# Substitutions in a minibinder against SixA

The target is the phosphohistidine phosphatase SixA from a Gammaproteobacteria bacterium. Its site combines an arginine- and histidine-rich pocket with neighbouring loops and helices.

Target sequence: MKLYVLRHGAAEPLALSDAARRLTPRGEAEVRAVALACAQRLAGLQRIVTSPYQRARQTAAELMRTLNFAGELLVEAALTPAGDAGQVATLIDALGGETLLVSHQPLVGELLCYLTDREDLASMDTANLAALDITACARGGARLLWLQRPPG

Starting binder, 91 residues: GYSHLSKKELKKVALEAAKKLLASTKDEEFKELAEVVIEFLENHSDWYSYDALYDLLKYVKDVYRDNKDELDKDVNKELVKKIIEAIKAIV

Computed backbone of the complex, before any changes:
């Protein structure tokens, strides 16, 4: 089963609150470019699950628009920056199906390291998209298929 | 280097460099960068998520990359590099 992990696009450093920080125009362009580069590989995607934070919601919206995605969109507090990798793995297991998560550092790095049991995957830049092959939604139950950065 | 400074000390290094940059630079993009770093570190860093510090670093690196050829003094380039290095060491 495939899982995709996307860190939100580049965001404004300031806002009325951390949750309200928005994507920059550059961040929007990065997400669009990654979505286009991955469109064929994402053709089987059934569900997008996003953090409630504005920059993640905007990333999900840009991805959906670019892919013309008509599948399910969920909003989950478990995907906020303070989220727990083990709890996210439990959520993925309960949902089933091909899922793309939109989330934040440090959680996206912690989740990749947890699922693959590899310490070298902690570094995720904005708009990086990782694909995993999930055998079990537990520590070491996945392998990295590919990592896409925004092209040029 | 910043090899073994605490997070509190590294924030102080970045803040001091940003204040010096604000006082020294004539470039509007780098005045804004300095003001954003100062505002973030003085007023928001204790309650914004750790993810926000990664975004601040990206913002500073992007402004530097896009505008470094417009800087008229090597000291201002060194001040921006100091901000980047200190924030990198925190995250």
């Amino acid at each position: 089963m495939k899982l995709y992990v996307l860190r939100h696009g580049a965001a404004e450093p300031l806002a009325l609150s951390d949750a309200a920080r928005r994507l920059t125009p550059r961040g929007e362009a990065e997400v669009r470019a990654v979505a286009l580069a991955c469109a064929q590989r994402l053709a089987g995607l059934q569900r997008i699950v996003t953090s409630p934070y504005q920059r993640a919601r905007q990333t999900a919206a840009e991805l959906m628009r670019t892919l013309n995605f008509a599948g399910e969109l969920l909003v989950e507090a478990a995907l906020t920056p303070a989220g727990d990798a083990g709890q996210v793995a439990t959520l993925i297991d309960a949902l089933g199906g091909e899922t793309l998560l939109v989330s934040h550092q440090p959680l996206v790095g912690e989740l990749l390291c947890y699922l693959t049991d590899r310490e070298d995957l902690a570094s995720m830049d904005t708009a990086n998209l990782a694909a995993l092959d999930i055998t079990a939604c537990a520590r070491g139950g996945a392998r990295l298929l590919w990592l896409q950065r925004p092209p040029g | 280097g910043y090899s073994h400074l605490s997070k509190k000390e590294l924030k102080k290094v970045a803040l001091e460099a940003a204040k010096k940059l604000l006082a020294s630079t004539k470039d509007e993009e780098f005045k804004e960068l300095a003001e954003v770093v100062i505002e973030f570190l003085e007023n928001h860093s204790d309650w914004y998520s750790y993810d926000a510090l990664y975004d601040l670093l990206k913002y500073v690196k992007d402004v530097y990359r896009d505008n470094k050829d417009e800087l008229d003094k090597d000291v201002n380039k060194e001040l921006v590099k100091k901000i980047i290095e200190a924030i990198k060491a925190i995250v």

Every structure and outcome here is a prediction, and none comes from a binding experiment. Each candidate carries substitutions in the binder and is compared with the parent, the best design so far.

## A52D

Binder A52, in helix 3, only grazes target D18 and R21. What does aspartate do here?

Result: A52D is predicted to be very harmful, and no reliable pose emerges. A larger, negative side chain may be crowded here or repelled by target D18.

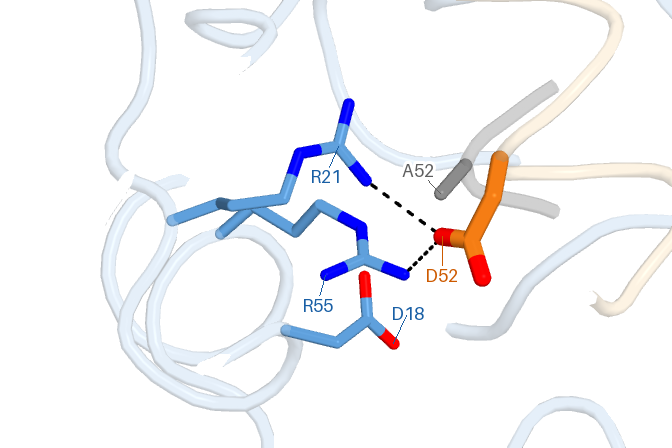
A52D near target D18, R21 and R55, with the old side chain gray, the new one orange and target residues blue. Dashes in these pictures mark polar contacts in a single prediction; the text follows the consensus of the predictions, so the two can differ.

## S49R/D55S

Binder loop residue S49 hydrogen-bonds to target D18 and rests on P81, while binder D55 forms salt bridges with target R7, R21 and R55. What happens when both change?

Result: The modelled interaction gets much weaker, with no trustworthy placement. Serine cannot replace the salt bridges, and arginine may be repelled by the basic pocket, but their effects cannot be separated.

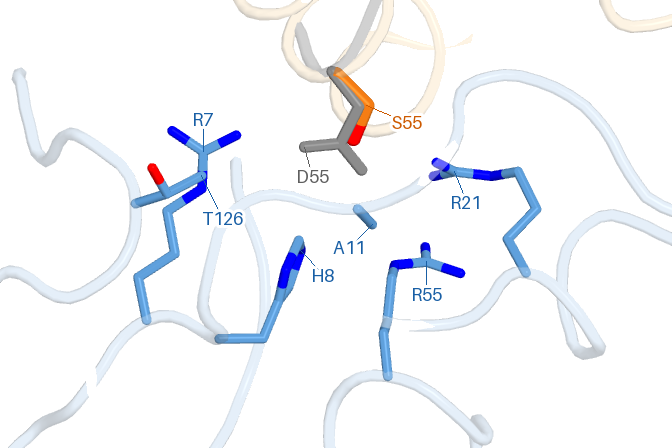
D55S, laid onto the parent's pose, near target R7, R21 and R55.

## K58I

Binder K58, in helix 3, lies against target A10 and pairs with E30. How does isoleucine compare?

Result: The substitution is predicted to be harmless but no improvement, so the parent stays. I58 just brushes target A10 and T126, which suggests the salt bridge is dispensable.

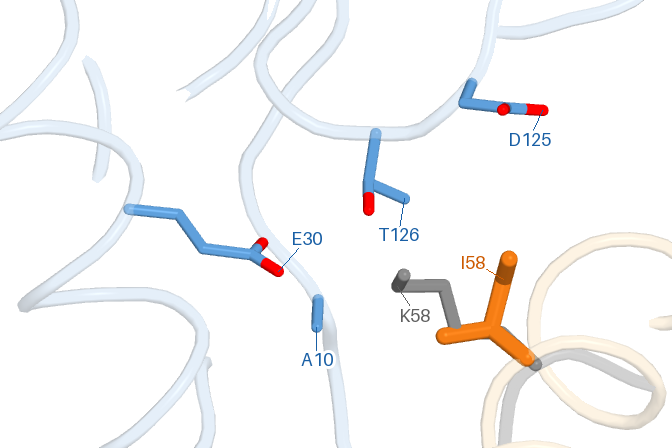
K58I beside target A10, E30 and T126.

## D66L

Binder D66, in helix 3, makes a salt bridge with target R26. What follows if it becomes leucine?

Result: The modelled interaction is about unchanged, and D66L is not kept. Leucine hardly reaches target R26. Binder D62 also pairs with that arginine and may suffice.

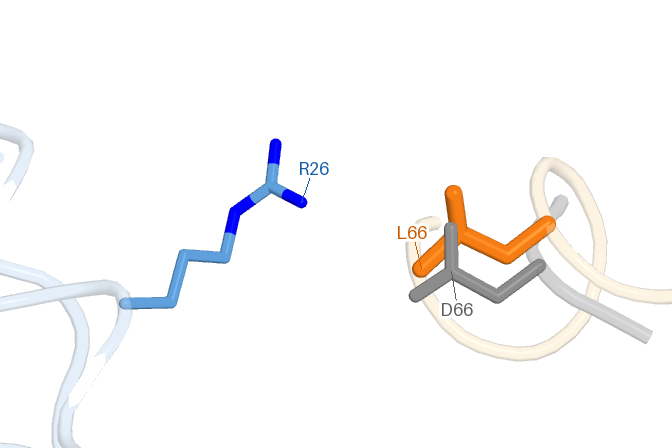
D66L beside target R26.

## E78D

Binder E78, in helix 4, has no lasting contact with the target. What does a shorter acid do?

Result: E78D is predicted to be harmless, without displacing the parent. Aspartate keeps the charge and also stays clear of the target, which probably explains the tie.

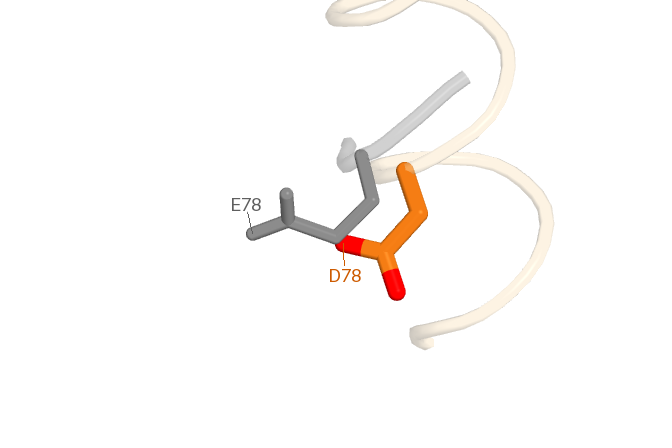
E78D, with no target residue close enough to draw.

## H44N/K58G

Binder H44, in helix 2, leans on target L14, and binder K58 meets target A10 and E30. How do asparagine and glycine fare?

Result: The modelled interaction holds roughly level, and the parent remains. Neither new residue engages the target, and binder Y48 loses its contacts with target A15, S17 and D18. New contacts, from binder Y50 to target P106 and from the binder D51 backbone to target Q105, may compensate.

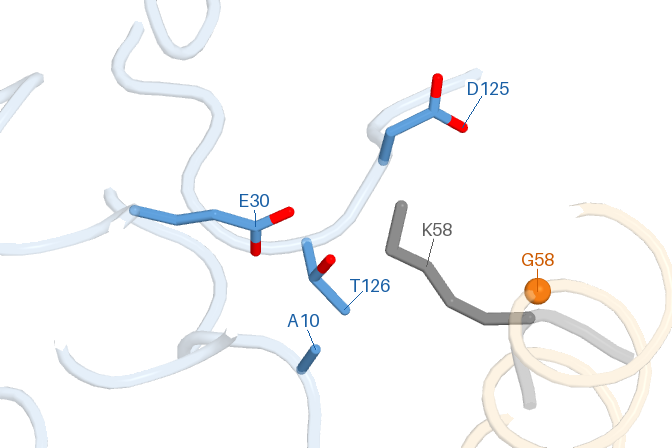
K58G near target A10, E30 and T126.

## E29K/L53F

Neither binder E29, in helix 2, nor L53, in helix 3, steadily touches the target. What comes of a charge reversal together with an added aromatic ring?

Result: The pair is predicted to be helpful, and this candidate becomes the parent. Both new residues remain out of contact, so the interface offers no explanation. The binder's own fold may benefit, through either substitution or both.

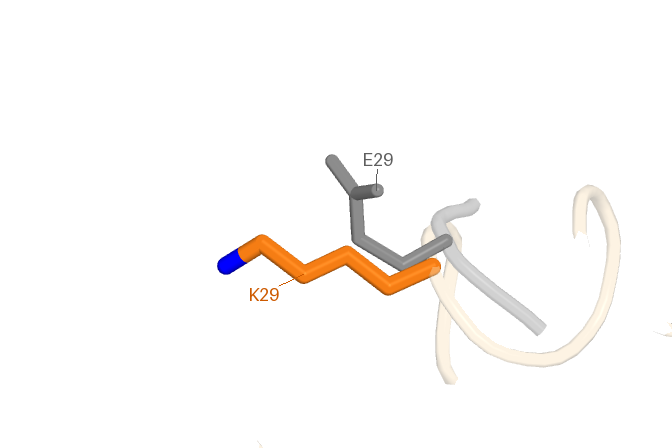
E29K, with no target residue within drawing range.

## A52V/Y54L

In binder helix 3, A52 skims target D18 and R21, and Y54 rests on target Q105. What do valine and leucine do?

Result: The modelled interaction gets weaker, so both are dropped. The new residues keep similar contacts, but binder Y48 leaves target R21 and binder S49 loses its backbone hydrogen bond to target D18. Extra bulk at 52 might disturb that loop, though the lost ring at 54 could equally be responsible.

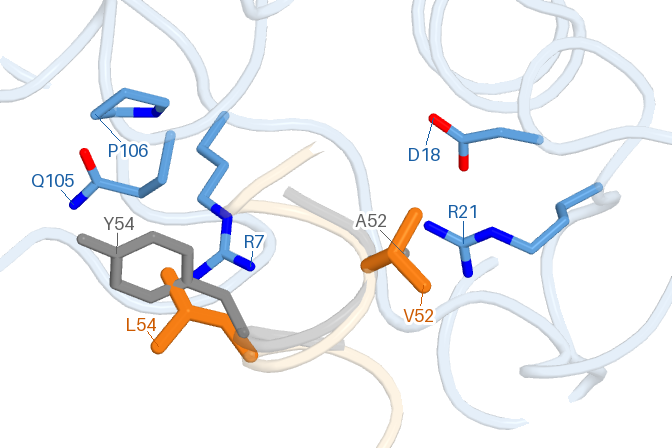
A52V/Y54L among target D18, R21, Q105 and P106.

## D51W

Binder D51, in helix 3, forms salt bridges with target R7 and R55, hydrogen-bonds to H8, H104 and the Q105 backbone, and sits against P81. What does tryptophan do in its place?

Result: D51W is predicted to be severely harmful, leaving no dependable pose. Aspartate plausibly mimics a phosphate in this pocket, where a big neutral ring has neither the charge nor the shape to fit.

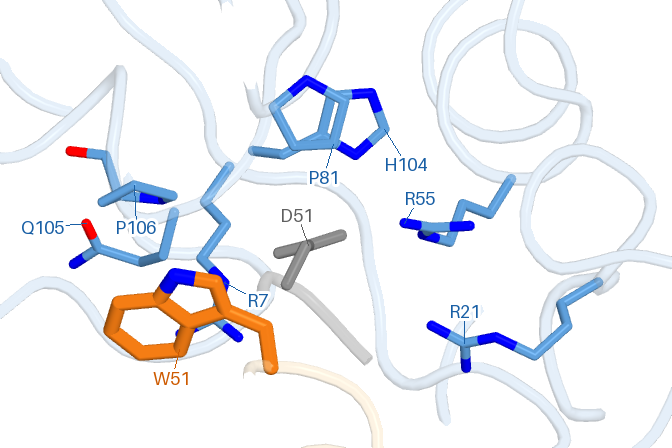
D51W amid target R7, R55, P81, H104 and Q105.

## Y48H

Binder loop residue Y48 hydrogen-bonds to the backbone of target A15 and lies against S17, D18 and R21. How does a smaller ring perform?

Result: The modelled interaction gets weaker, and tyrosine stays. H48 makes no lasting contact, and binder S49 loses its hydrogen bonds to target D18, although binder W47 settles onto target L16, S17 and D18. Histidine probably lacks the reach to anchor the loop.

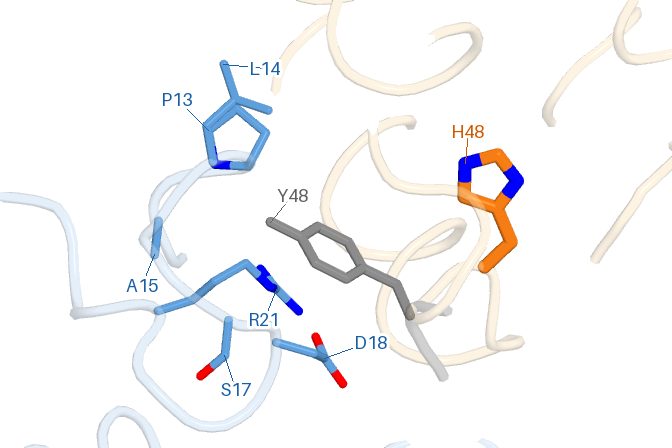
Y48H near target A15, S17, D18 and R21.

## W47S

Binder W47, in helix 2, touches target S17 in the starting design but has no steady contact in the present parent. What does serine change?

Result: W47S is predicted to be helpful and joins the parent. S47 makes no contact either, while binder D51 now presses against target H8 and binder H44 leaves target L14. Removing the bulky ring may let the binder seat better in the pocket.

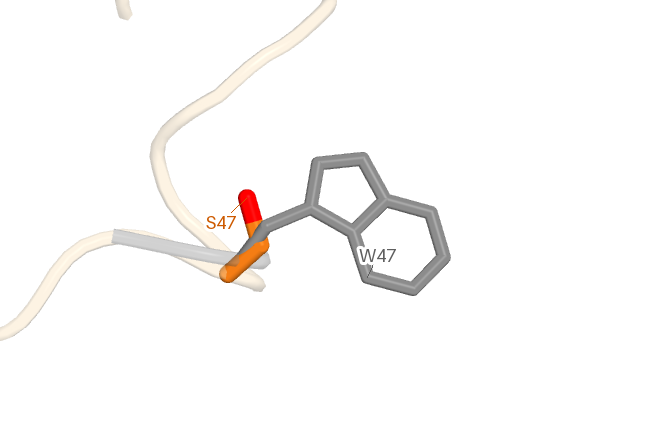
W47S, with no target residue near enough to show.

## Y48V

Binder Y48 still spans target A15, S17, D18 and R21. What about a short, branched side chain?

Result: The modelled interaction gets far weaker, and the binder cannot be placed with confidence. Valine has neither ring nor hydroxyl, so it likely cannot cover this patch.

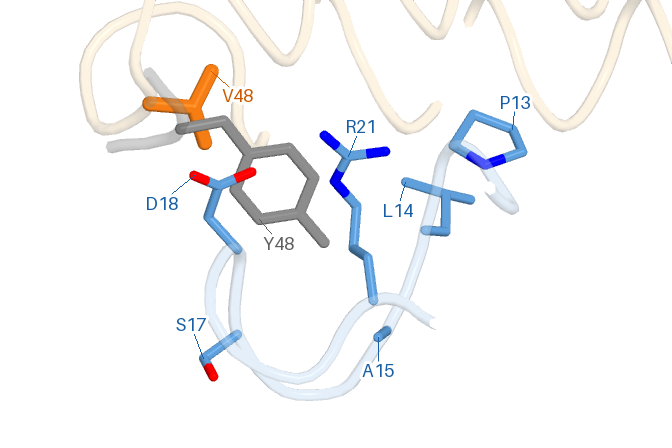
Y48V facing target A15, S17, D18 and R21.

## D51E/R65K

Binder D51 occupies the pocket around target R7, H8, R55 and H104, and binder R65 lies near the similarly charged target R26. What do two charge-preserving substitutions do?

Result: Together they are predicted to be strongly harmful. E51 keeps the salt bridges and hydrogen bonds but loses target P81, binder Y54 comes off target Q105, and K65 has no steady contact. The longer acid may push helix 3 out of position, though R65K is never tested alone.

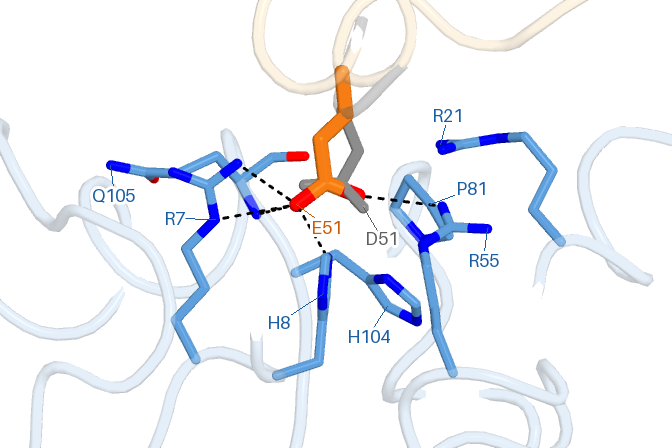
D51E among target R7, H8, R55, P81 and H104.

## Y48P

Binder Y48 bonds to the target A15 backbone and covers S17, D18 and R21. How does proline behave here?

Result: The modelled interaction becomes much weaker, with no credible pose. As with histidine and valine, tyrosine's reach is missing, and proline may also distort the loop.

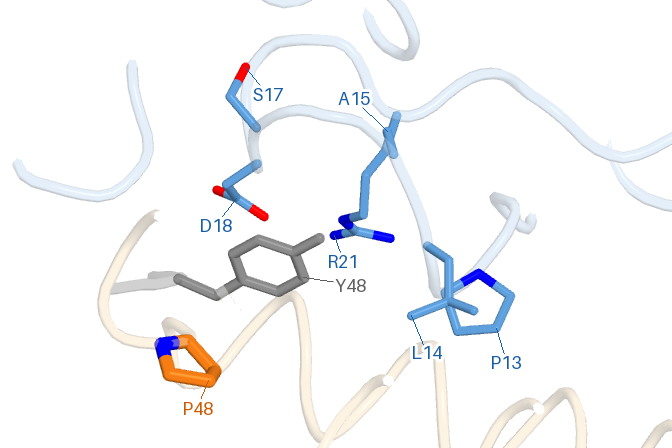
Y48P near target A15, S17, D18 and R21.

## Y50M

Binder Y50, in helix 3, makes only glancing contact with target P106. What does methionine bring?

Result: Y50M is predicted to be helpful and is kept. M50 touches target P106 just as lightly, and binder K58 slips off target A10. The contacts do not account for the gain.

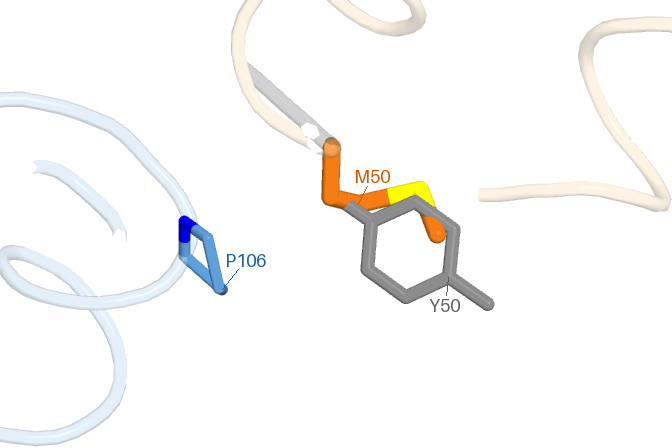
Y50M beside target P106.

## The final design

The best design carries E29K/W47S/Y50M/L53F. Its modelled interaction is much stronger than the starting design's, and its interface is confidently predicted.

Final sequence: GYSHLSKKELKKVALEAAKKLLASTKDEKFKELAEVVIEFLENHSDSYSMDAFYDLLKYVKDVYRDNKDELDKDVNKELVKKIIEAIKAIV

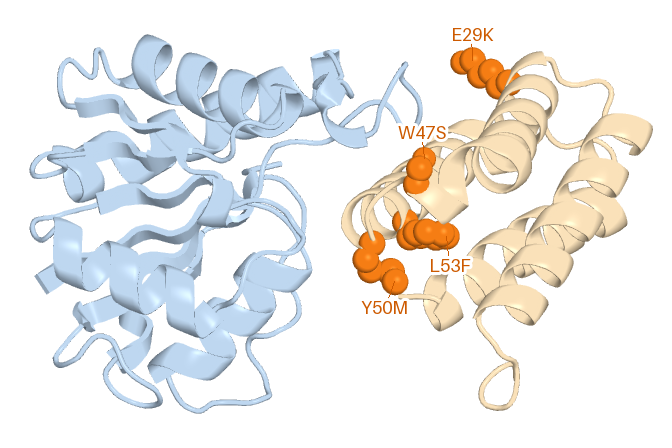
The final complex, with the target pale blue, the binder pale orange and side chains that differ from the start as orange spheres.

## What does this target want from a binder?

The predictions favor acids facing the basic pocket: aspartate at binder 51, meeting target R7, H8, R55 and H104, and aspartate at 55, meeting target R7, R21 and R55. They also favor tyrosine at binder 48, with S49 bonding to target D18 and a small alanine at 52. The support for binder S49 and D55 comes from changing them together.

Binder V36, E39, F40 and Y59 cover target P13 and L14, and binder D62 pairs with target R26, though none is varied here. Binder 58 and 66 tolerate losing their salt bridges, and the predicted gains come from positions with little or no direct contact.

The predictions argue against an acid at binder 52, against histidine, valine or proline at 48, and against tryptophan, and probably even glutamate, at 51.